Researcher: The target is the PurS subunit of phosphoribosylformylglycinamidine synthase from Desulfurellales.

Target sequence: MKYIVIVKPKKAILDPQGKAIKKVAENYLQSEIKDIRVGKYFEIEIEKEDDGLINKLAKNILSNDVIEDYEVRKA

Starting minibinder: GLAVTVGGARLTFDFRVDENGITTITVRYEKDGIRIRTVLVIISPRVAERHRAAAEDLIRRAEADPDELDQLLKDFLDSPYEPYALDQ

In silico complex, binder last:
């Protein structure tokens, strides 16, 4: 069974990594970029379907649930 | 790549630099029948070097204390909240 977990900063939280990468990318392209958002993408394989386990893993290990949201998808 | 096997878990880091100087880090973790794969994309060579050093440090610490591996991995993956992309 394959799951995908996508982790993104909460909307109200500043994204310093996105801001820093935007500056680097603008310098490389010599052009302004409107926005860059940075998230984390995880592929997870387990023997049997277990949504509870995946949500526990996403909440406790793969994300910081104070400042990030996560989404679980079945692949 | 860099690898550690401790406490019934295996963690690997594979660093690749493409033709545009962009580094991808493929991180693979396996424990108790659970396999996790993620990819970090790093534009700055300086930031990529810091990630390599952090992965090496993680491996040394995990070898010294296998019970810390999961927390060390969490801390490594949580790096987006550190100002590490400032290569001016």

Modeller: Every structure and binding effect here is a model's prediction, presumably a reasonable guess, but not a measurement.

Researcher: What does Arg37Ala do in the binder's fourth strand?

Modeller: It is predicted to bind worse than the starting design, which remains the reference, our best so far. Arg37 pairs with target Glu43 through both backbone hydrogen bonding and a salt bridge. With alanine, the model cannot place the binder confidently.

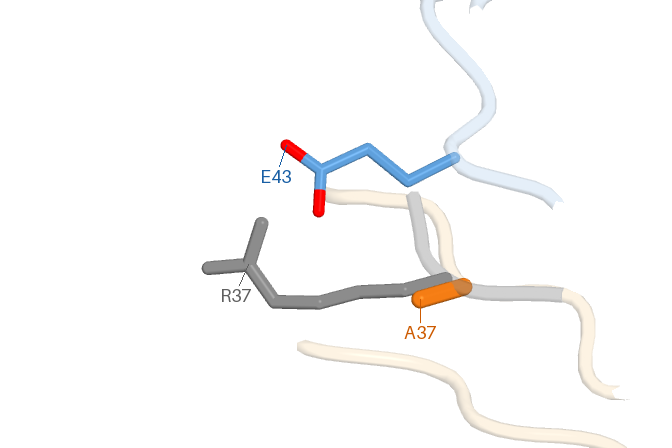
Arg37Ala near target Glu43, with the old side chain gray, the new one orange and target residues blue. Here and below, any dashes link polar atoms that lie close in one sampled model; the text goes by what most predictions agree on, which may be fewer bonds.

Researcher: And Arg37Ile?

Modeller: Predicted binding is reduced here too, again with no reliable placement. Isoleucine suits strands but, like alanine, has no charge, which suggests the salt bridge matters.

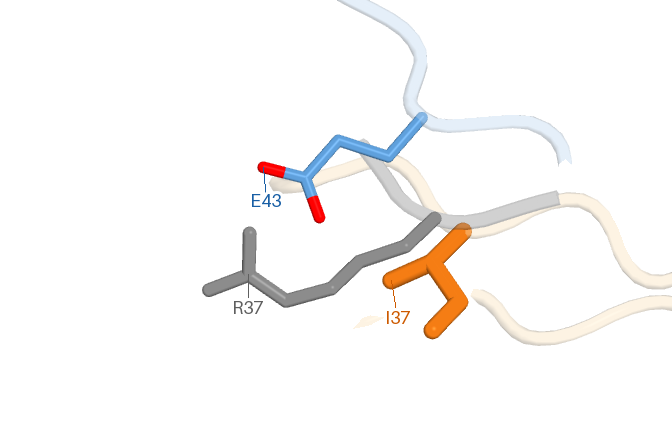
Arg37Ile near target Glu43.

Researcher: What about Ile34Tyr, in the same strand?

Modeller: Predicted binding is essentially unchanged, so the reference stays. Isoleucine rests against target Ile46 and Leu53, while tyrosine meets Ile46 and Leu57. Binder Asp70 and Leu73 also gain contact with target Ile61. This hydrophobic patch seems to accept a ring without rewarding it.

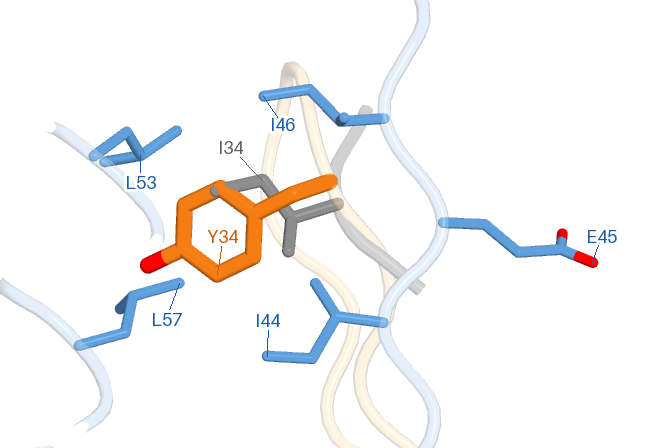
Ile34Tyr among target Ile44, Glu45, Ile46, Leu53 and Leu57.

Researcher: Further along that strand, Val41Pro?

Modeller: Computed binding goes up, making this the new reference. Neither residue holds a steady contact with the target, so contacts don't explain it. Proline restricts the backbone and might help shape the strand's end.

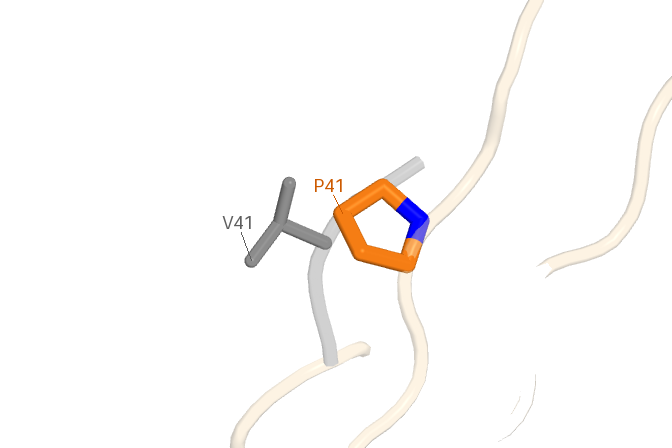
Val41Pro, with no target residue close enough to draw.

Researcher: How does Ile43Leu fare in the following loop?

Modeller: It scores level with the reference and is dropped. Isoleucine has no lasting contact in this design, and its isomer leucine only grazes target Ile21.

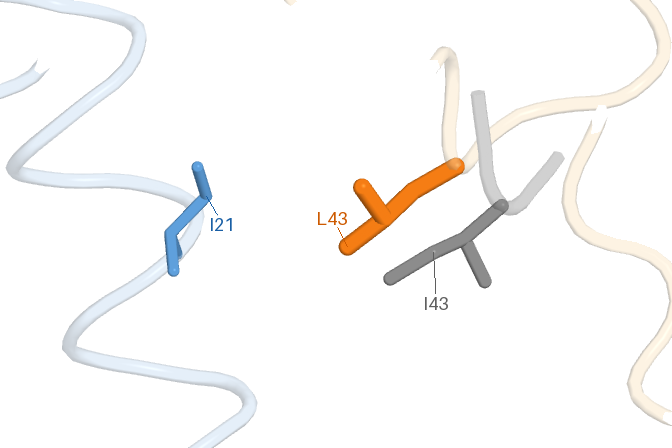
Ile43Leu beside target Ile21.

Researcher: And Asp78Thr, in the binder's second helix?

Modeller: Computed binding hardly moves, so Asp78 stays. Aspartate sits near target Glu68, another negative charge. Threonine removes that pairing and lies against target Ser63 and Asn64, but binder Lys74 loses its hydrogen bond to the Ser63 backbone. The effects may cancel.

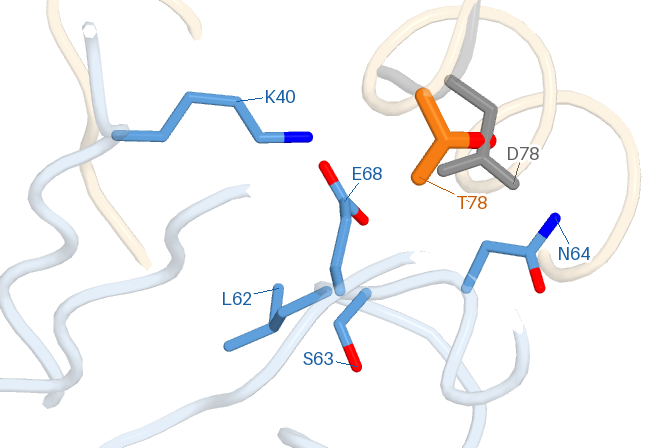
Asp78Thr near target Lys40, Leu62, Ser63, Asn64 and Glu68.

Researcher: What happens with Pro80Gln in that helix?

Modeller: Predicted binding is improved, and the reference takes it on. Proline just brushes target Gln17, and glutamine is similarly light against Pro16, Val38, Lys40 and Glu68. However, binder Tyr81 now meets target Pro9 and Ile67, and binder Asp70 meets Ile61. Proline interrupts helical hydrogen bonding, so replacing it may let the helix settle against the target.

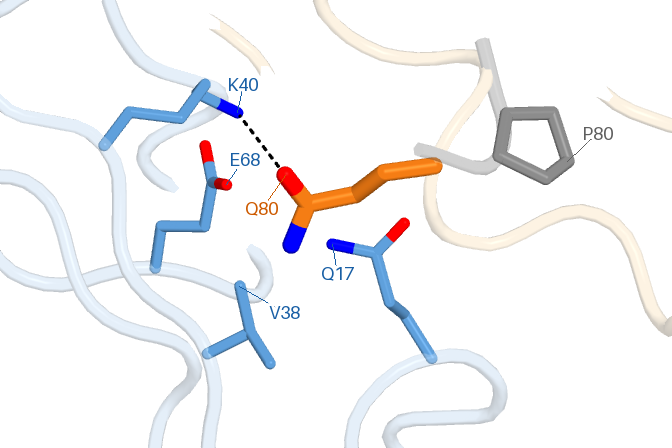
Pro80Gln near target Gln17, Val38, Lys40 and Glu68.

Researcher: This round combines Ile34Met, Arg35His and Tyr84Phe. What follows?

Modeller: The combination is expected to hurt, and none is kept. Met34 retains target Ile46 but loses Leu53. His35 keeps the backbone pairing with target Glu45, without arginine's salt bridge and packing. In the second helix, Tyr84 covers target Pro16, Gln17 and Ala20 and hydrogen-bonds to Gln17, whereas phenylalanine, lacking the hydroxyl, keeps only Pro16. Binder Ile36 gains target Leu57, but binder Ile43 and Asp70 lose Ala20 and Ile61. No single substitution can be blamed.

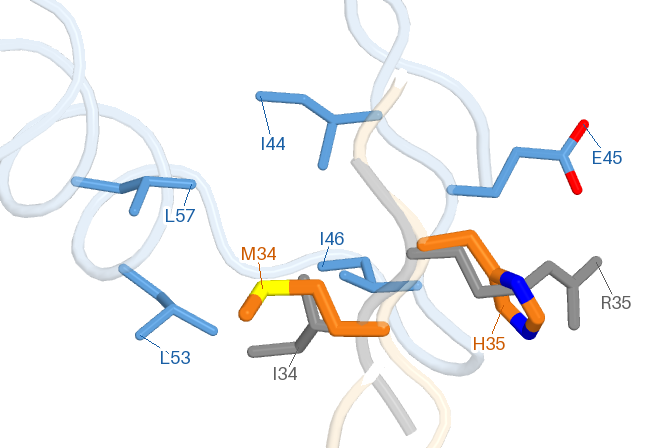
Ile34Met and Arg35His near target Ile44, Glu45, Ile46, Leu53 and Leu57.

Researcher: What about Thr38Trp, Leu73Phe and Tyr84Phe together?

Modeller: That design scores below the reference and is set aside. In the strand, Trp38 lies against target Lys40 and Phe42 but gives up threonine's hydrogen bond to the target's Tyr41 backbone. In the helix, Phe73 presses on target Ile61, which leucine only skims, and Phe84 retains just Gln17. Binder Leu40, Ile43 and Asp70 also lose packing. The lost hydrogen bonds could matter, though Tyr84Phe is never tested alone.

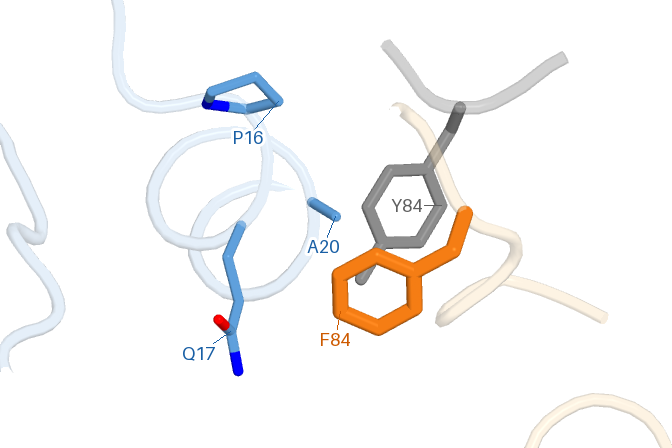
Tyr84Phe beside target Pro16, Gln17 and Ala20.

Researcher: Does Val47Ile, in the binder's first helix, change anything?

Modeller: Predicted binding stays about the same, as does the reference. Neither side chain steadily reaches the target, so the extra carbon apparently adds nothing.

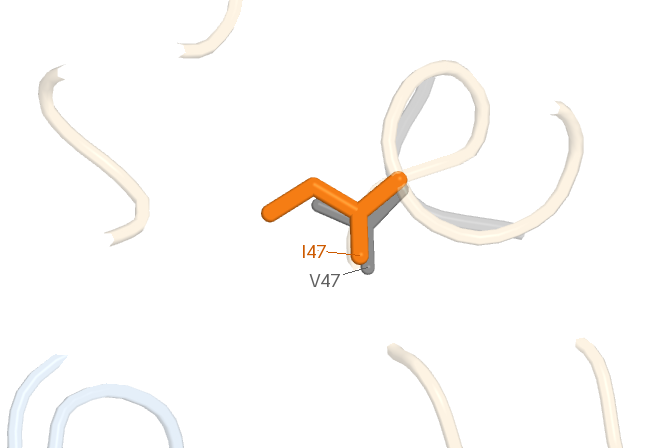
Val47Ile, with no target residue close enough to draw.

Researcher: And Glu68Lys in its second helix?

Modeller: It is expected neither to help nor to hurt, and is left out. The charge reverses, but neither residue has a steady partner on the target.

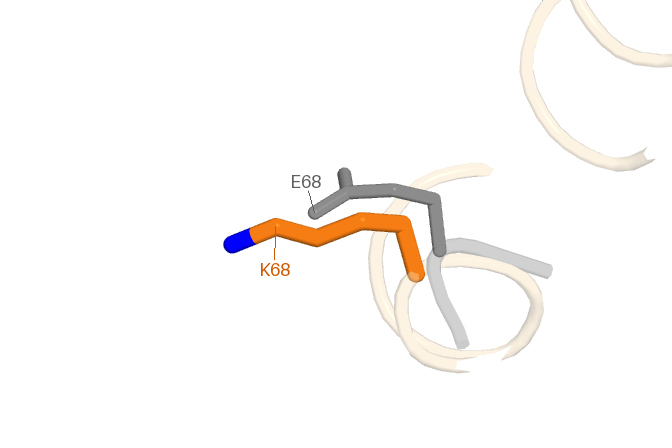
Glu68Lys, with no target residue close enough to draw.

Researcher: Back in the fourth strand, Ile34Val?

Modeller: It scores about the same, so isoleucine stays. The shorter valine keeps target Ile46 and loses Leu53. Together with the tyrosine result, this suggests that reaching Leu53 is optional.

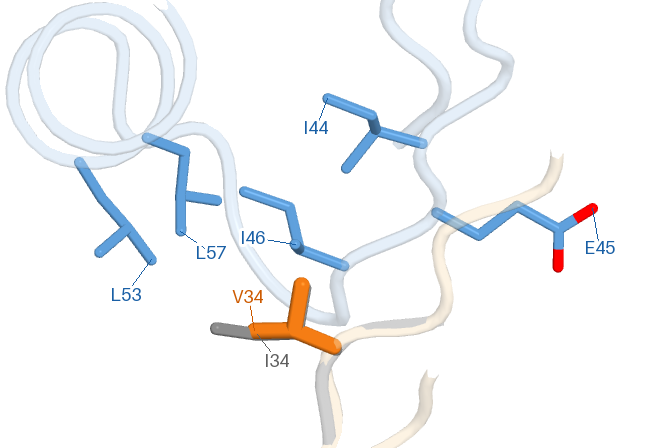
Ile34Val among target Ile44, Glu45, Ile46, Leu53 and Leu57.

Researcher: What does Pro83Leu do in the second helix?

Modeller: It is predicted to bind better and becomes the reference. Neither residue steadily touches the target. Binder Leu73 gains packing on target Ile61, while binder Leu77 loses its backbone hydrogen bond to Lys40 and Tyr81 leaves Pro9. Those trades don't clearly explain the gain, but leucine favors a helix much more than proline does.

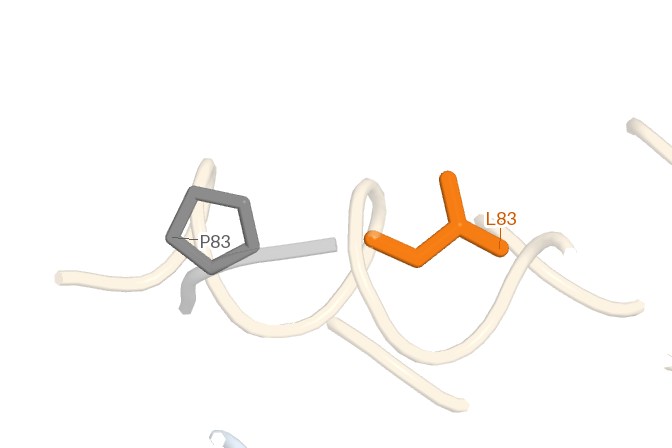
Pro83Leu, with the old binder laid onto the new pose and no target residue close enough to draw.

Researcher: And Gly33Ala, in the loop before the fourth strand?

Modeller: Computed binding holds steady, so glycine remains. It lightly touches target Glu45, Ile46 and Glu47. Alanine's methyl rests against Glu47, apparently to little effect.

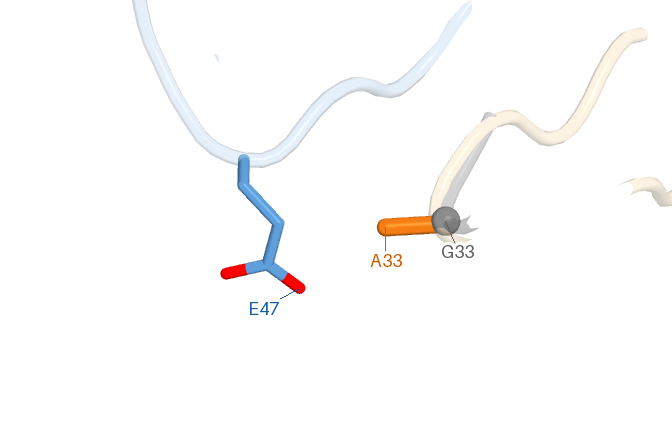
Gly33Ala beside target Glu47.

Researcher: How does a round with Lys31Arg, Asp78Thr and Tyr84Trp come out?

Modeller: It scores above the reference, and all three carry forward. Position 31, in the third strand, has no steady contact either way. Thr78 stays against target Asn64, shedding aspartate's hydrogen bond to it and the like charge near Glu68. Trp84 covers target Pro16, Gln17 and Ala20 as tyrosine does, with a broader ring. The backbones of binder Ile43 and Leu77 gain hydrogen bonds to target Gln17 and Lys40, while binder Lys74 loses one to the Asn60 backbone. Asp78Thr alone is neutral on an earlier reference, but nothing isolates the source of this gain.

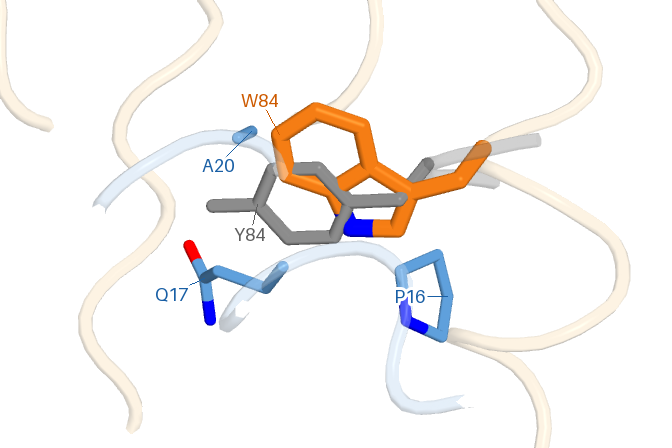
Tyr84Trp beside target Pro16, Gln17 and Ala20.

Researcher: What about Ile36Val, Asp70Arg and Lys74Asp?

Modeller: Predicted binding is greatly reduced, so the reference stands. In it, the strand's Ile36 nestles against target Ile44 and Leu62, while the helix's Asp70 and Lys74 lie against Ile61, with Lys74 also reaching Asn64. The variant has no trustworthy placement. Shortening a hydrophobic side chain or reversing either charge could be responsible.

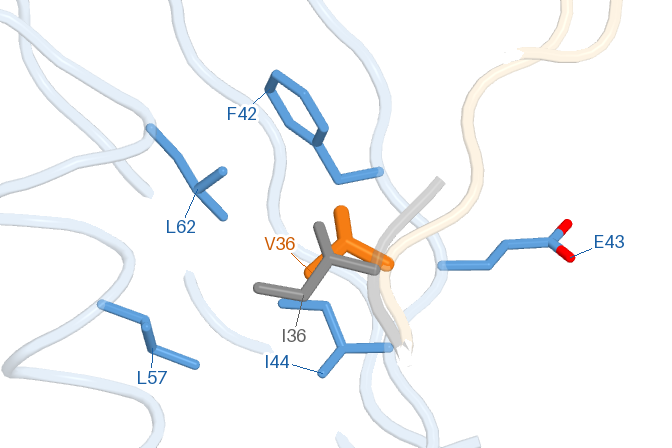
Ile36Val near target Phe42, Glu43, Ile44, Leu57 and Leu62.

Researcher: Which design is best overall?

Modeller: The one carrying Lys31Arg, Val41Pro, Asp78Thr, Pro80Gln, Pro83Leu and Tyr84Trp. It is predicted to bind far better than the start, with a confidently modelled interface.

Final sequence: GLAVTVGGARLTFDFRVDENGITTITVRYERDGIRIRTVLPIISPRVAERHRAAAEDLIRRAEADPDELDQLLKDFLTSQYELWALDQ

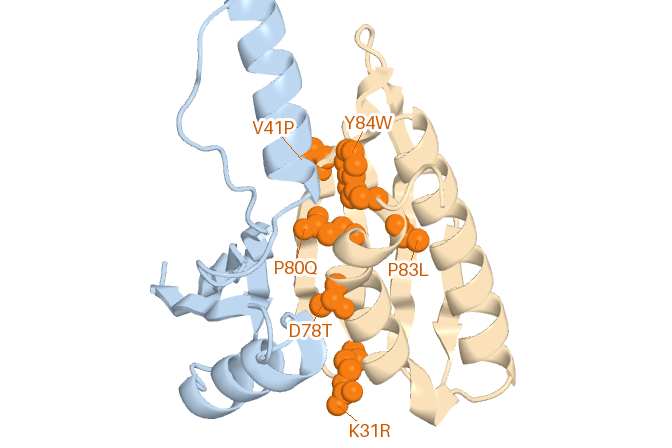
The whole final complex, with the target pale blue, the binder pale orange and side chains that differ from the start as orange spheres.

Researcher: So what does this target want from a binder?

Modeller: The predictions favor a strand paired along the target's own, with binder Arg35 and Arg37 facing target Glu45 and Glu43. Between and around them, they favor a hydrophobic residue at 34, where size is flexible, isoleucine at 36, and Thr38 hydrogen-bonding to the target's Tyr41 backbone. Proline is favored at binder position 41.

The second helix supplies the other main surface: binder Asp70, Leu73 and Lys74 against target Ile61, Leu77 against Phe42 and Leu62, Tyr81 against Ile67 and Glu68, and tryptophan at 84 over Pro16, Gln17 and Ala20.

The clearest things to avoid are prolines at 80 and 83 and replacing Arg37 with a nonpolar residue. Phenylalanine at 84, histidine at 35, bulky rings at 38 and 73, and changes at 36, 70 and 74 call for caution, though the predictions count against them only in combinations.